The target is NifZ, a nitrogen fixation protein from Vibrio: MEHIVKLSKAFLIENIPDGRFRSFDGNVPEVGDVIALDQGFTFDDGKPGCLVYALGLNGQYRYEALVYETEIGDELGVK

The starting binder is a nanobody: EVQLVESGGGLVQPGGSLRLSCTTSTSGVIPRSTGWYRQAPGKQRELVASIFRNGRIQYADSMKGRFTISRDNARNTVFLEMNNLTTEDTAVYYCNALIRLRGNRFGFYWGQGTQVTVSS

Structure prediction before any mutation:
């Protein structure tokens, strides 16, 4: 039987500059977007960050982004 | 020092096919994701296709059915097979990859591009 993997969710509370995201079909990060947290990492300046994805209604990625922890708010964990 | 090298471009007649390659210099590391973009003269760079480490694939809506993205991890290479080409596909094709680096870091990296020209 296969297992199910779920990602935690959060909101963007800051704009994400060019160079820190990859857009699919013209979608860009905006404040208020619901995003899925994928993987933590450390930026070159030593500060903590996370790889995040925004999903459209069809399940396709709208973008992937490298965000500082300070650029996201309240995690909406999904179990 | 991650480098991406595109190859496989060239001149092809309408209806023809090409296979582009994007090779990553960092052996043994599979990019978190790799995408192909293209830029025609005077136009903005646009996504063509993406492949993710987990095998997920996503194409731009306009590219469905003619282009196929795939990966050969042993060669650190991502391919774009382009079929039934038209003059509208003439562009410089770039690969871009999201790569996890030493020291628990991430970065987006661009290649230098390979020219595809579709002409009679």
């Amino acid at each position: 039987m296969e297992h199910i993997v779920k990602l935690s969710k959060a909101f963007l509370i800051e704009n994400i500059p060019d160079g820190r995201f990859r857009s699919f079909d013209g979608n860009v990060p905006e404040v208020g977007d619901v995003i899925a947290l994928d993987q933590g990492f450390t930026f070159d300046d030593g500060k903590p960050g996370c790889l995040v994805y925004a999903l459209g209604l069809n399940g396709q990625y709208r973008y992937e982004a490298l965000v500082y922890e300070t650029e996201i708010g309240d995690e909406l964990g999904v179990k | 020092e991650v480098q991406l090298v595109e190859s496989g471009g060239g001149l092809v007649q309408p209806g023809g096919s090409l296979r582009l390659s994007c090779t990553t210099s960092t052996s043994g590391v599979i990019p978190r994701s790799t995408g192909w973009y293209r830029q025609a003269p005077g136009k903005q760079r646009e996504l063509v296709a993406s492949i993710f480490r987990n095998g997920r694939i996503q194409y731009a809506d306009s590219m469905k059915g003619r282009f196929t993205i795939s990966r050969d991890n042993a060669r650190n290479t991502v391919f774009l097979e382009m079929n039934n080409l038209t003059t509208e596909d003439t562009a410089v094709y770039y690969c871009n990859a999201l790569i996890r680096l030493r020291g628990n870091r991430f970065g987006f990296y661009w290649g230098q591009g390979t020219q595809v020209t579709v002409s009679s």

The site is a set of target strands and adjoining loops. It offers a charged pair (R22 and E64), an aromatic patch (F24 and Y61), a greasy patch (F41, L51 and L66), and the acids D38 and D44. Residues are numbered sequentially along each chain, without an antibody scheme, and every swap is in the binder. All structures and effects on binding here are estimates from structure prediction, and none is a measurement.

## Mutant 1

Q: Binder S33, in CDR1, hydrogen-bonds to the target's R22 and E64. If S33Q were the only difference from the starting design, would predicted binding remain the same?

A: No, it would decrease. Q33 rests against E64 but makes neither hydrogen bond. Glutamine is probably too long to place its polar end usefully in this spot. The starting design remains the running best.

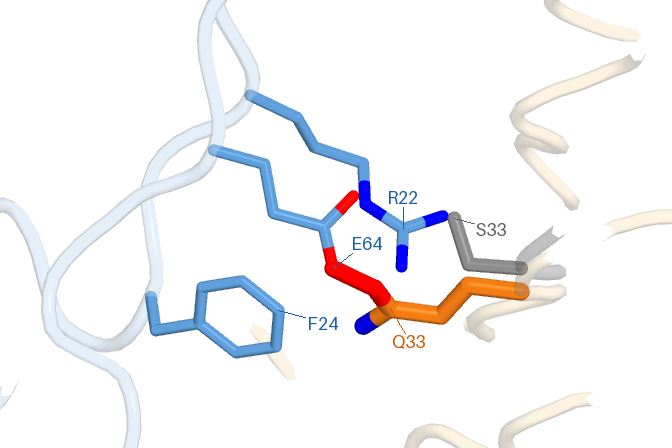
S33Q is shown with the old side chain in gray, the new one in orange, and target residues R22, F24 and E64 in blue. Only one of the repeated predictions is pictured each time, with dashes for its possible hydrogen bonds; the discussion ignores those that don't recur across predictions.

## Mutant 2

Q: Binder G35, in CDR1, grazes target R22, while L98, in CDR3, lies against target L51 and L66. Would G35L/L98E strengthen the modelled grip?

A: No, it weakens the grip, and the binder has no reliable placement. Leucine may crowd R22, and glutamate brings a charge to a greasy patch, but either could be responsible. Both are dropped.

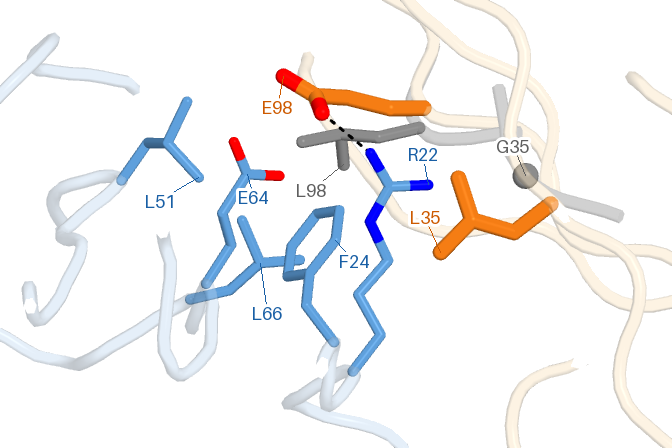
G35L/L98E is shown near target R22, F24, L51, E64 and L66.

## Mutant 3

Q: Binder F106, in CDR3, sits on target Q39, F41, L51 and L66. Predict the consequence of F106M for target engagement.

A: Probably stronger engagement. M106 leaves Q39 but keeps the hydrophobic partners, and a flexible chain may fit among them better than a rigid ring. Binder Y37 also gains a hydrogen bond to the backbone of target S23. F106M enters the running best.

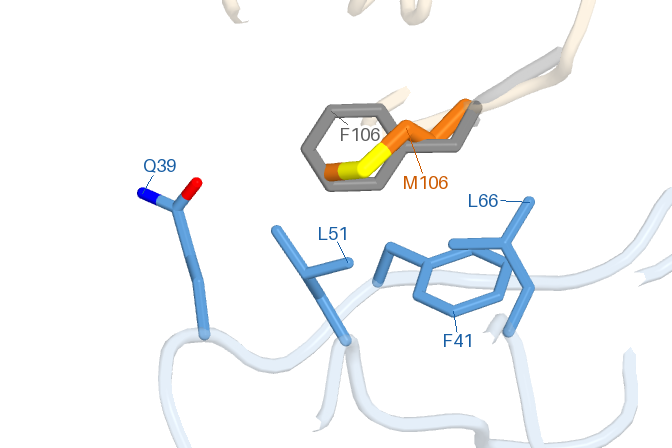
F106M is shown with target Q39, F41, L51 and L66.

## Mutant 4

Q: Binder R105, in CDR3, lies against target D44 and forms a salt bridge with it. Does R105Y reduce the predicted hold on the target?

A: Yes, the hold is reduced. Y105 spreads over target T42, F43 and D44, but the wider contact apparently cannot replace the charge pairing. R105 stays.

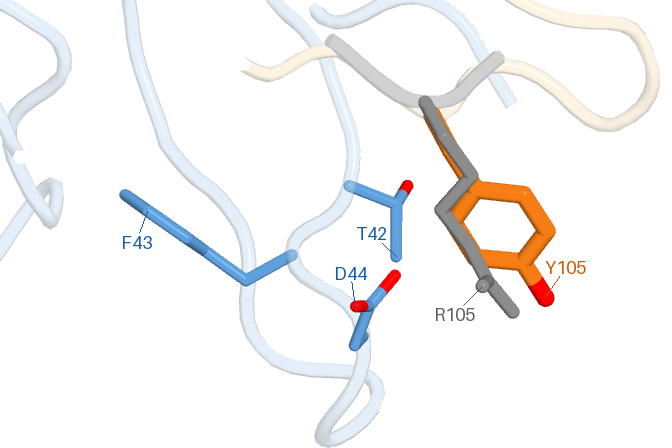
R105Y is shown with target T42, F43 and D44.

## Mutant 5

Q: Binder S50, in CDR2, and N96, in CDR3, both hydrogen-bond to target R22. If S50E/N96E were the only difference from the running best, would computed binding remain the same?

A: No, it would fall sharply. Both glutamates form salt bridges with R22, but E50 also comes close to the target's negative E64, and binder F52 loses target F24. Repulsion and crowding plausibly outweigh the new bridges, though neither swap is isolated. The pair is discarded.

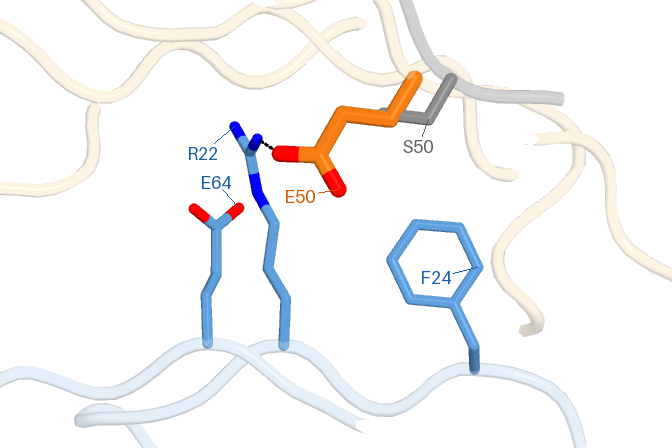
S50E is shown with target R22, F24 and E64.

## Mutant 6

Q: Binder R102, in CDR3, has no lasting contact with the target. Would R102P strengthen the predicted grip?

A: No, binding stays roughly where it was. P102 makes no lasting contact either, and the loop seems to accept its rigidity. The swap is not carried forward.

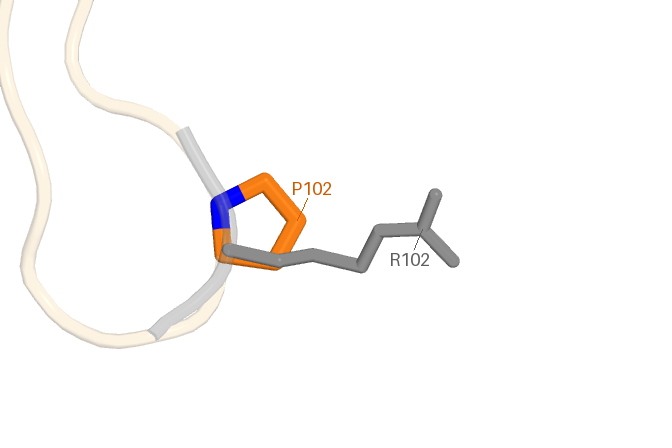
R102P is shown with no target residue near enough to draw.

## Mutant 7

Q: Binder R56, in CDR2, leans on target Y61 and hydrogen-bonds to the backbone of G59. Binder R105 pairs with target D44. Predict the consequence of R56V/R105L for engagement.

A: Probably weaker engagement. V56 still touches Y61 and L105 still touches D44, but the hydrogen bond and salt bridge are gone. This fits a preference for positive charge at 105, although R56V may share the cost. Both arginines stay.

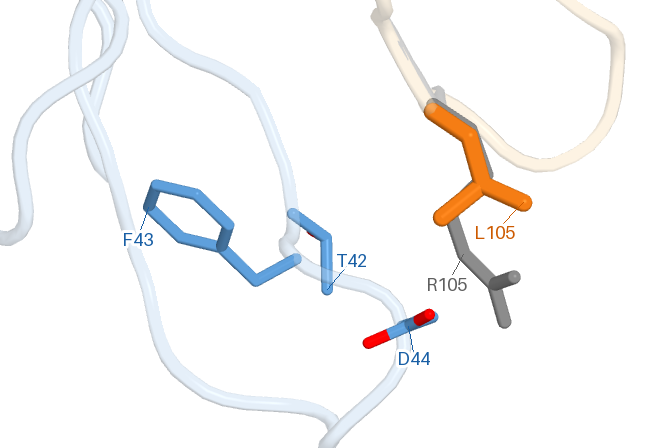
R105L is shown with target T42, F43 and D44.

## Mutant 8

Q: Binder N96 rests on target R22 and makes both backbone and side-chain hydrogen bonds with it. Does N96D reduce the modelled hold?

A: No, the hold is about the same. D96 forms a salt bridge with R22, but the backbone hydrogen bond goes, as does the bond from binder S50 to R22. Gains and losses may cancel, and N96 stays.

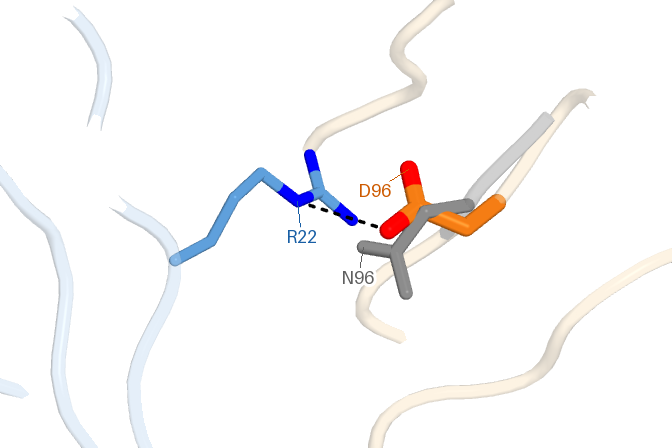
N96D is shown with target R22.

## Mutant 9

Q: Binder F52, in CDR2, contacts target F24 and Y61, and G107, in CDR3, just brushes target L66. If F52L/G107L were the only difference from the running best, would predicted binding remain the same?

A: No, it would decrease. L52 reaches only Y61, while L107 merely skims target D44 and L66. Binder N104 also loses a hydrogen bond to target T42. The missing ring or a disturbed CDR3 could explain the decline, and neither swap is kept.

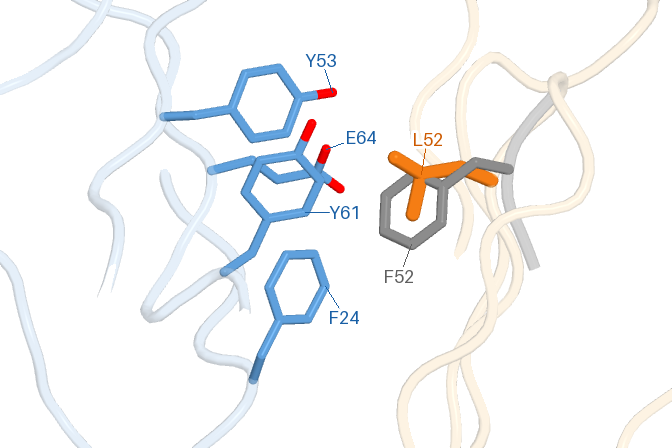
F52L is shown with target F24, Y53, Y61 and E64.

## Mutant 10

Q: Binder S33 offers its hydroxyl to target R22 and E64. Would S33G strengthen the computed grip?

A: No, binding stays roughly level. G33 gives up the E64 bond but reaches R22 through its backbone. The hydroxyl thus seems dispensable when the backbone can step in. The running best keeps S33.

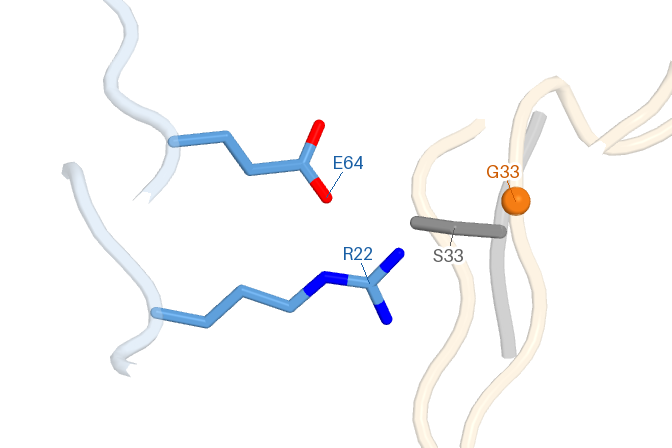
S33G is shown with target R22 and E64.

## Mutant 11

Q: Binder S33 sits between target R22 and E64, bonded to each. Predict the consequence of S33F for engagement.

A: Probably much weaker engagement, with no convincing bound arrangement. A bulky, nonpolar ring likely cannot fit against this charged pair, which agrees with the glutamine result. The swap is rejected.

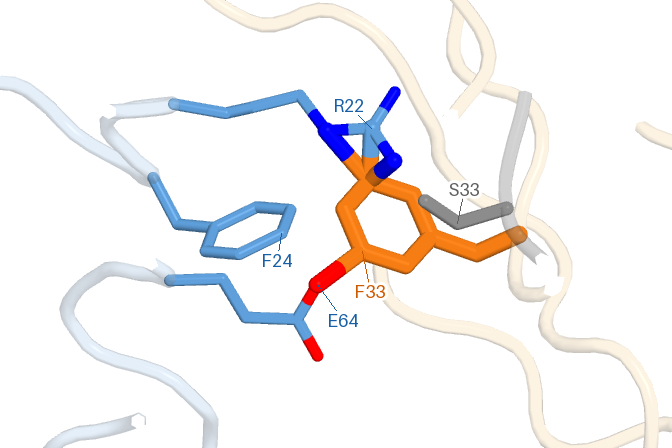
S33F is shown with target R22, F24 and E64.

## Mutant 12

Q: Binder S33 bonds to target R22 and E64, while F108, in CDR3, covers target R20, F21, R22, E64 and L66. Does S33P/F108I reduce the predicted hold?

A: Yes, the hold is greatly reduced. P33 has no persistent contact, and I108 keeps R20, F21 and L66 but misses R22 and E64. A salt bridge with target D38 also shifts from binder R32 to R53. Both swaps withdraw from the charged pair, so either may account for the loss. Neither is kept.

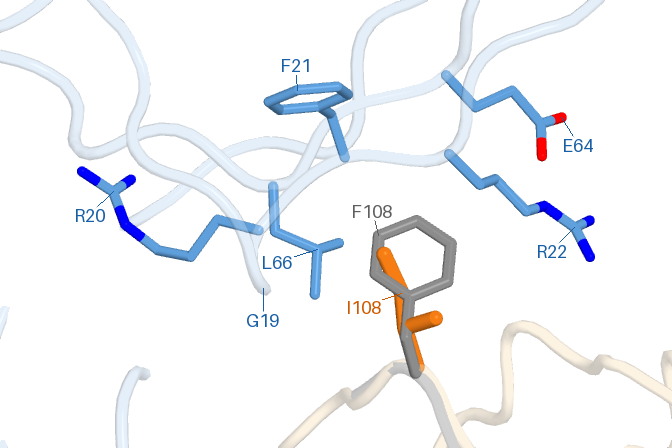
F108I is shown with target R20, F21, R22, E64 and L66.

## Mutant 13

Q: Binder N54, in CDR2, makes no regular target contact. R100, in CDR3, lies on target Q39 and hydrogen-bonds to it and to the backbone of G40. If N54S/R100S were the only difference from the running best, would modelled binding remain the same?

A: No, it would increase. Neither serine engages the target consistently, and binder N104 loses a hydrogen bond to target T42, so the contacts do not explain the gain. Both swaps join F106M in the running best, with the credit unassigned.

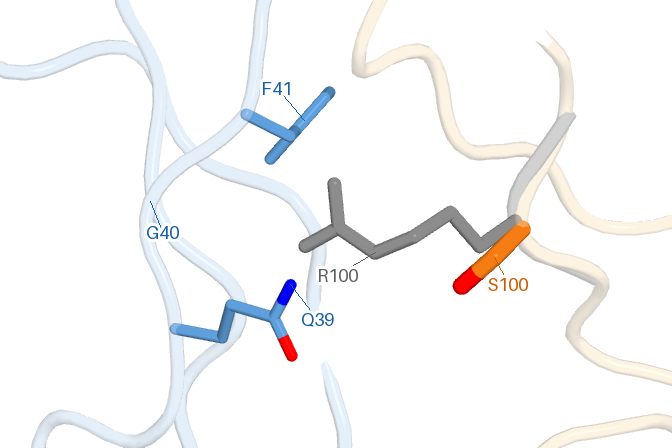
R100S is shown with target Q39, G40 and F41.

## Mutant 14

Q: Binder Q58, in CDR2, touches target Q60 and Y61 and hydrogen-bonds to the Y61 backbone. Binder L98 rests on target L51 and L66. Would Q58P/L98K strengthen the predicted grip?

A: No, it weakens the grip severely, leaving the binder's position uncertain. Proline may distort its strand, and lysine puts a charge on the greasy patch. Both charges at 98 accompany a loss, but neither is tested alone. The pair is dropped.

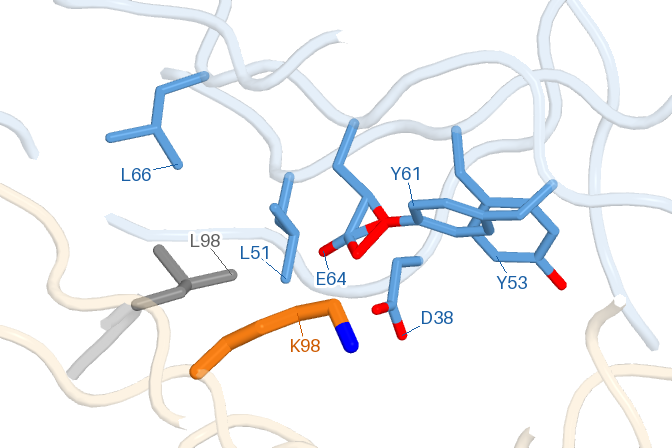
L98K is shown with target D38, L51, Y53, Y61, E64 and L66.

## Mutant 15

Q: Binder S33 hydrogen-bonds to target R22 and E64, and binder R105 bridges to target D44. Predict the consequence of S33A/R105Y for engagement.

A: Probably far weaker engagement. A33 hardly reaches R22 or E64, and Y105 again trades the salt bridge for contact with target T42, F43 and D44. R105Y alone costs less on an earlier design, so alanine may add to the damage, having neither serine's hydroxyl nor the backbone bond seen with glycine. The running best is unchanged.

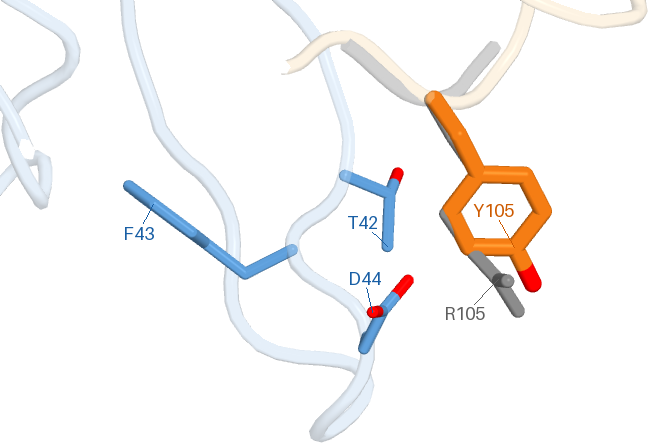
R105Y is shown with target T42, F43 and D44.

## Mutant 16

Q: Binder S33 meets target R22 and E64, and in the current running best M106 touches target Q39, F41, L51 and L66. Does S33R/M106W reduce the computed hold?

A: Yes, the hold is drastically reduced, and no dependable complex emerges. Arginine may crowd and repel R22, while tryptophan may overfill a patch that prefers methionine to phenylalanine. Their effects cannot be separated, and both are discarded.

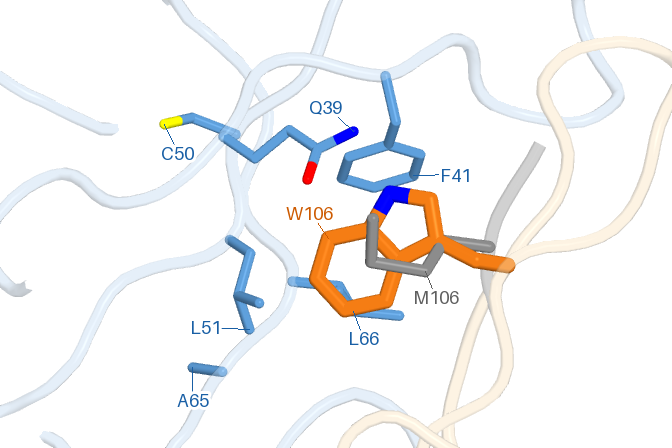
M106W, laid onto the earlier design's pose, is shown with target Q39, F41, L51 and L66.

## Mutant 17

Q: Binder S33 bonds to target R22 and E64, and its CDR1 neighbor T34 only grazes R22. If S33T/T34V were the only difference from the running best, would predicted binding remain the same?

A: No, it would increase. T33 hydrogen-bonds to E64, reaches R22 through its backbone, and nestles against target F24 and E64. V34 still only grazes R22. Threonine plausibly adds packing while staying small and polar, though valine could help by steadying the fold. Both are carried forward.

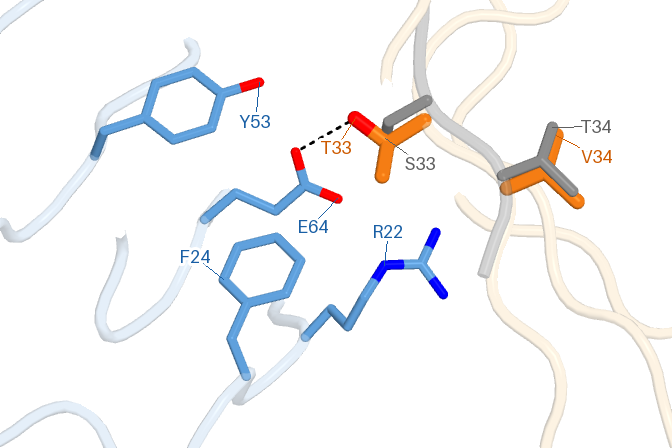
S33T/T34V is shown with target R22, F24, Y53 and E64.

## The overall best

The best design carries S33T/T34V/N54S/R100S/F106M. It is predicted to bind far better than the start, with a confidently modelled interface.

Its sequence is: EVQLVESGGGLVQPGGSLRLSCTTSTSGVIPRTVGWYRQAPGKQRELVASIFRSGRIQYADSMKGRFTISRDNARNTVFLEMNNLTTEDTAVYYCNALISLRGNRMGFYWGQGTQVTVSS

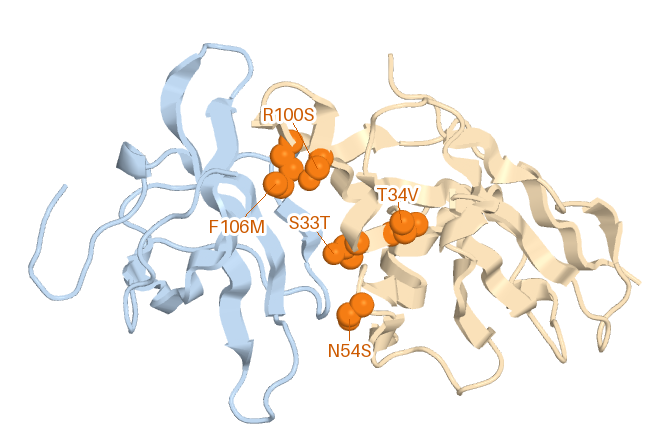
The final complex is shown with the target in pale blue, the binder in pale orange, and the side chains that differ from the start as orange spheres.

## What the target wants

Around target R22 and E64, the predictions favor compact polar side chains at binder positions 33, 50 and 96, with binder F108 lying across the pair. Position 33 does best as threonine, alongside V34. Serine and glycine also serve, whereas glutamine and phenylalanine are disfavored. Extra salt bridges to R22 bring no predicted gain.

On the target's F41, L51 and L66 patch, the predictions favor medium-sized hydrophobic residues, namely binder L98 and M106. On the target's F24 and Y61 patch, they support keeping binder F52, R56 and Q58, although each is changed only as part of a pair. At the edges, binder R105 is favored for its salt bridge with target D44. The untested binder residues R32 and N104 hold target D38 and the T42 backbone, while the contacts of binder R100 appear expendable.

The predictions argue against bulk at binder position 33 and against losing the positive charge at 105. More tentatively, they warn against a charge at 98, tryptophan at 106, and an acid at 50 beside the target's E64.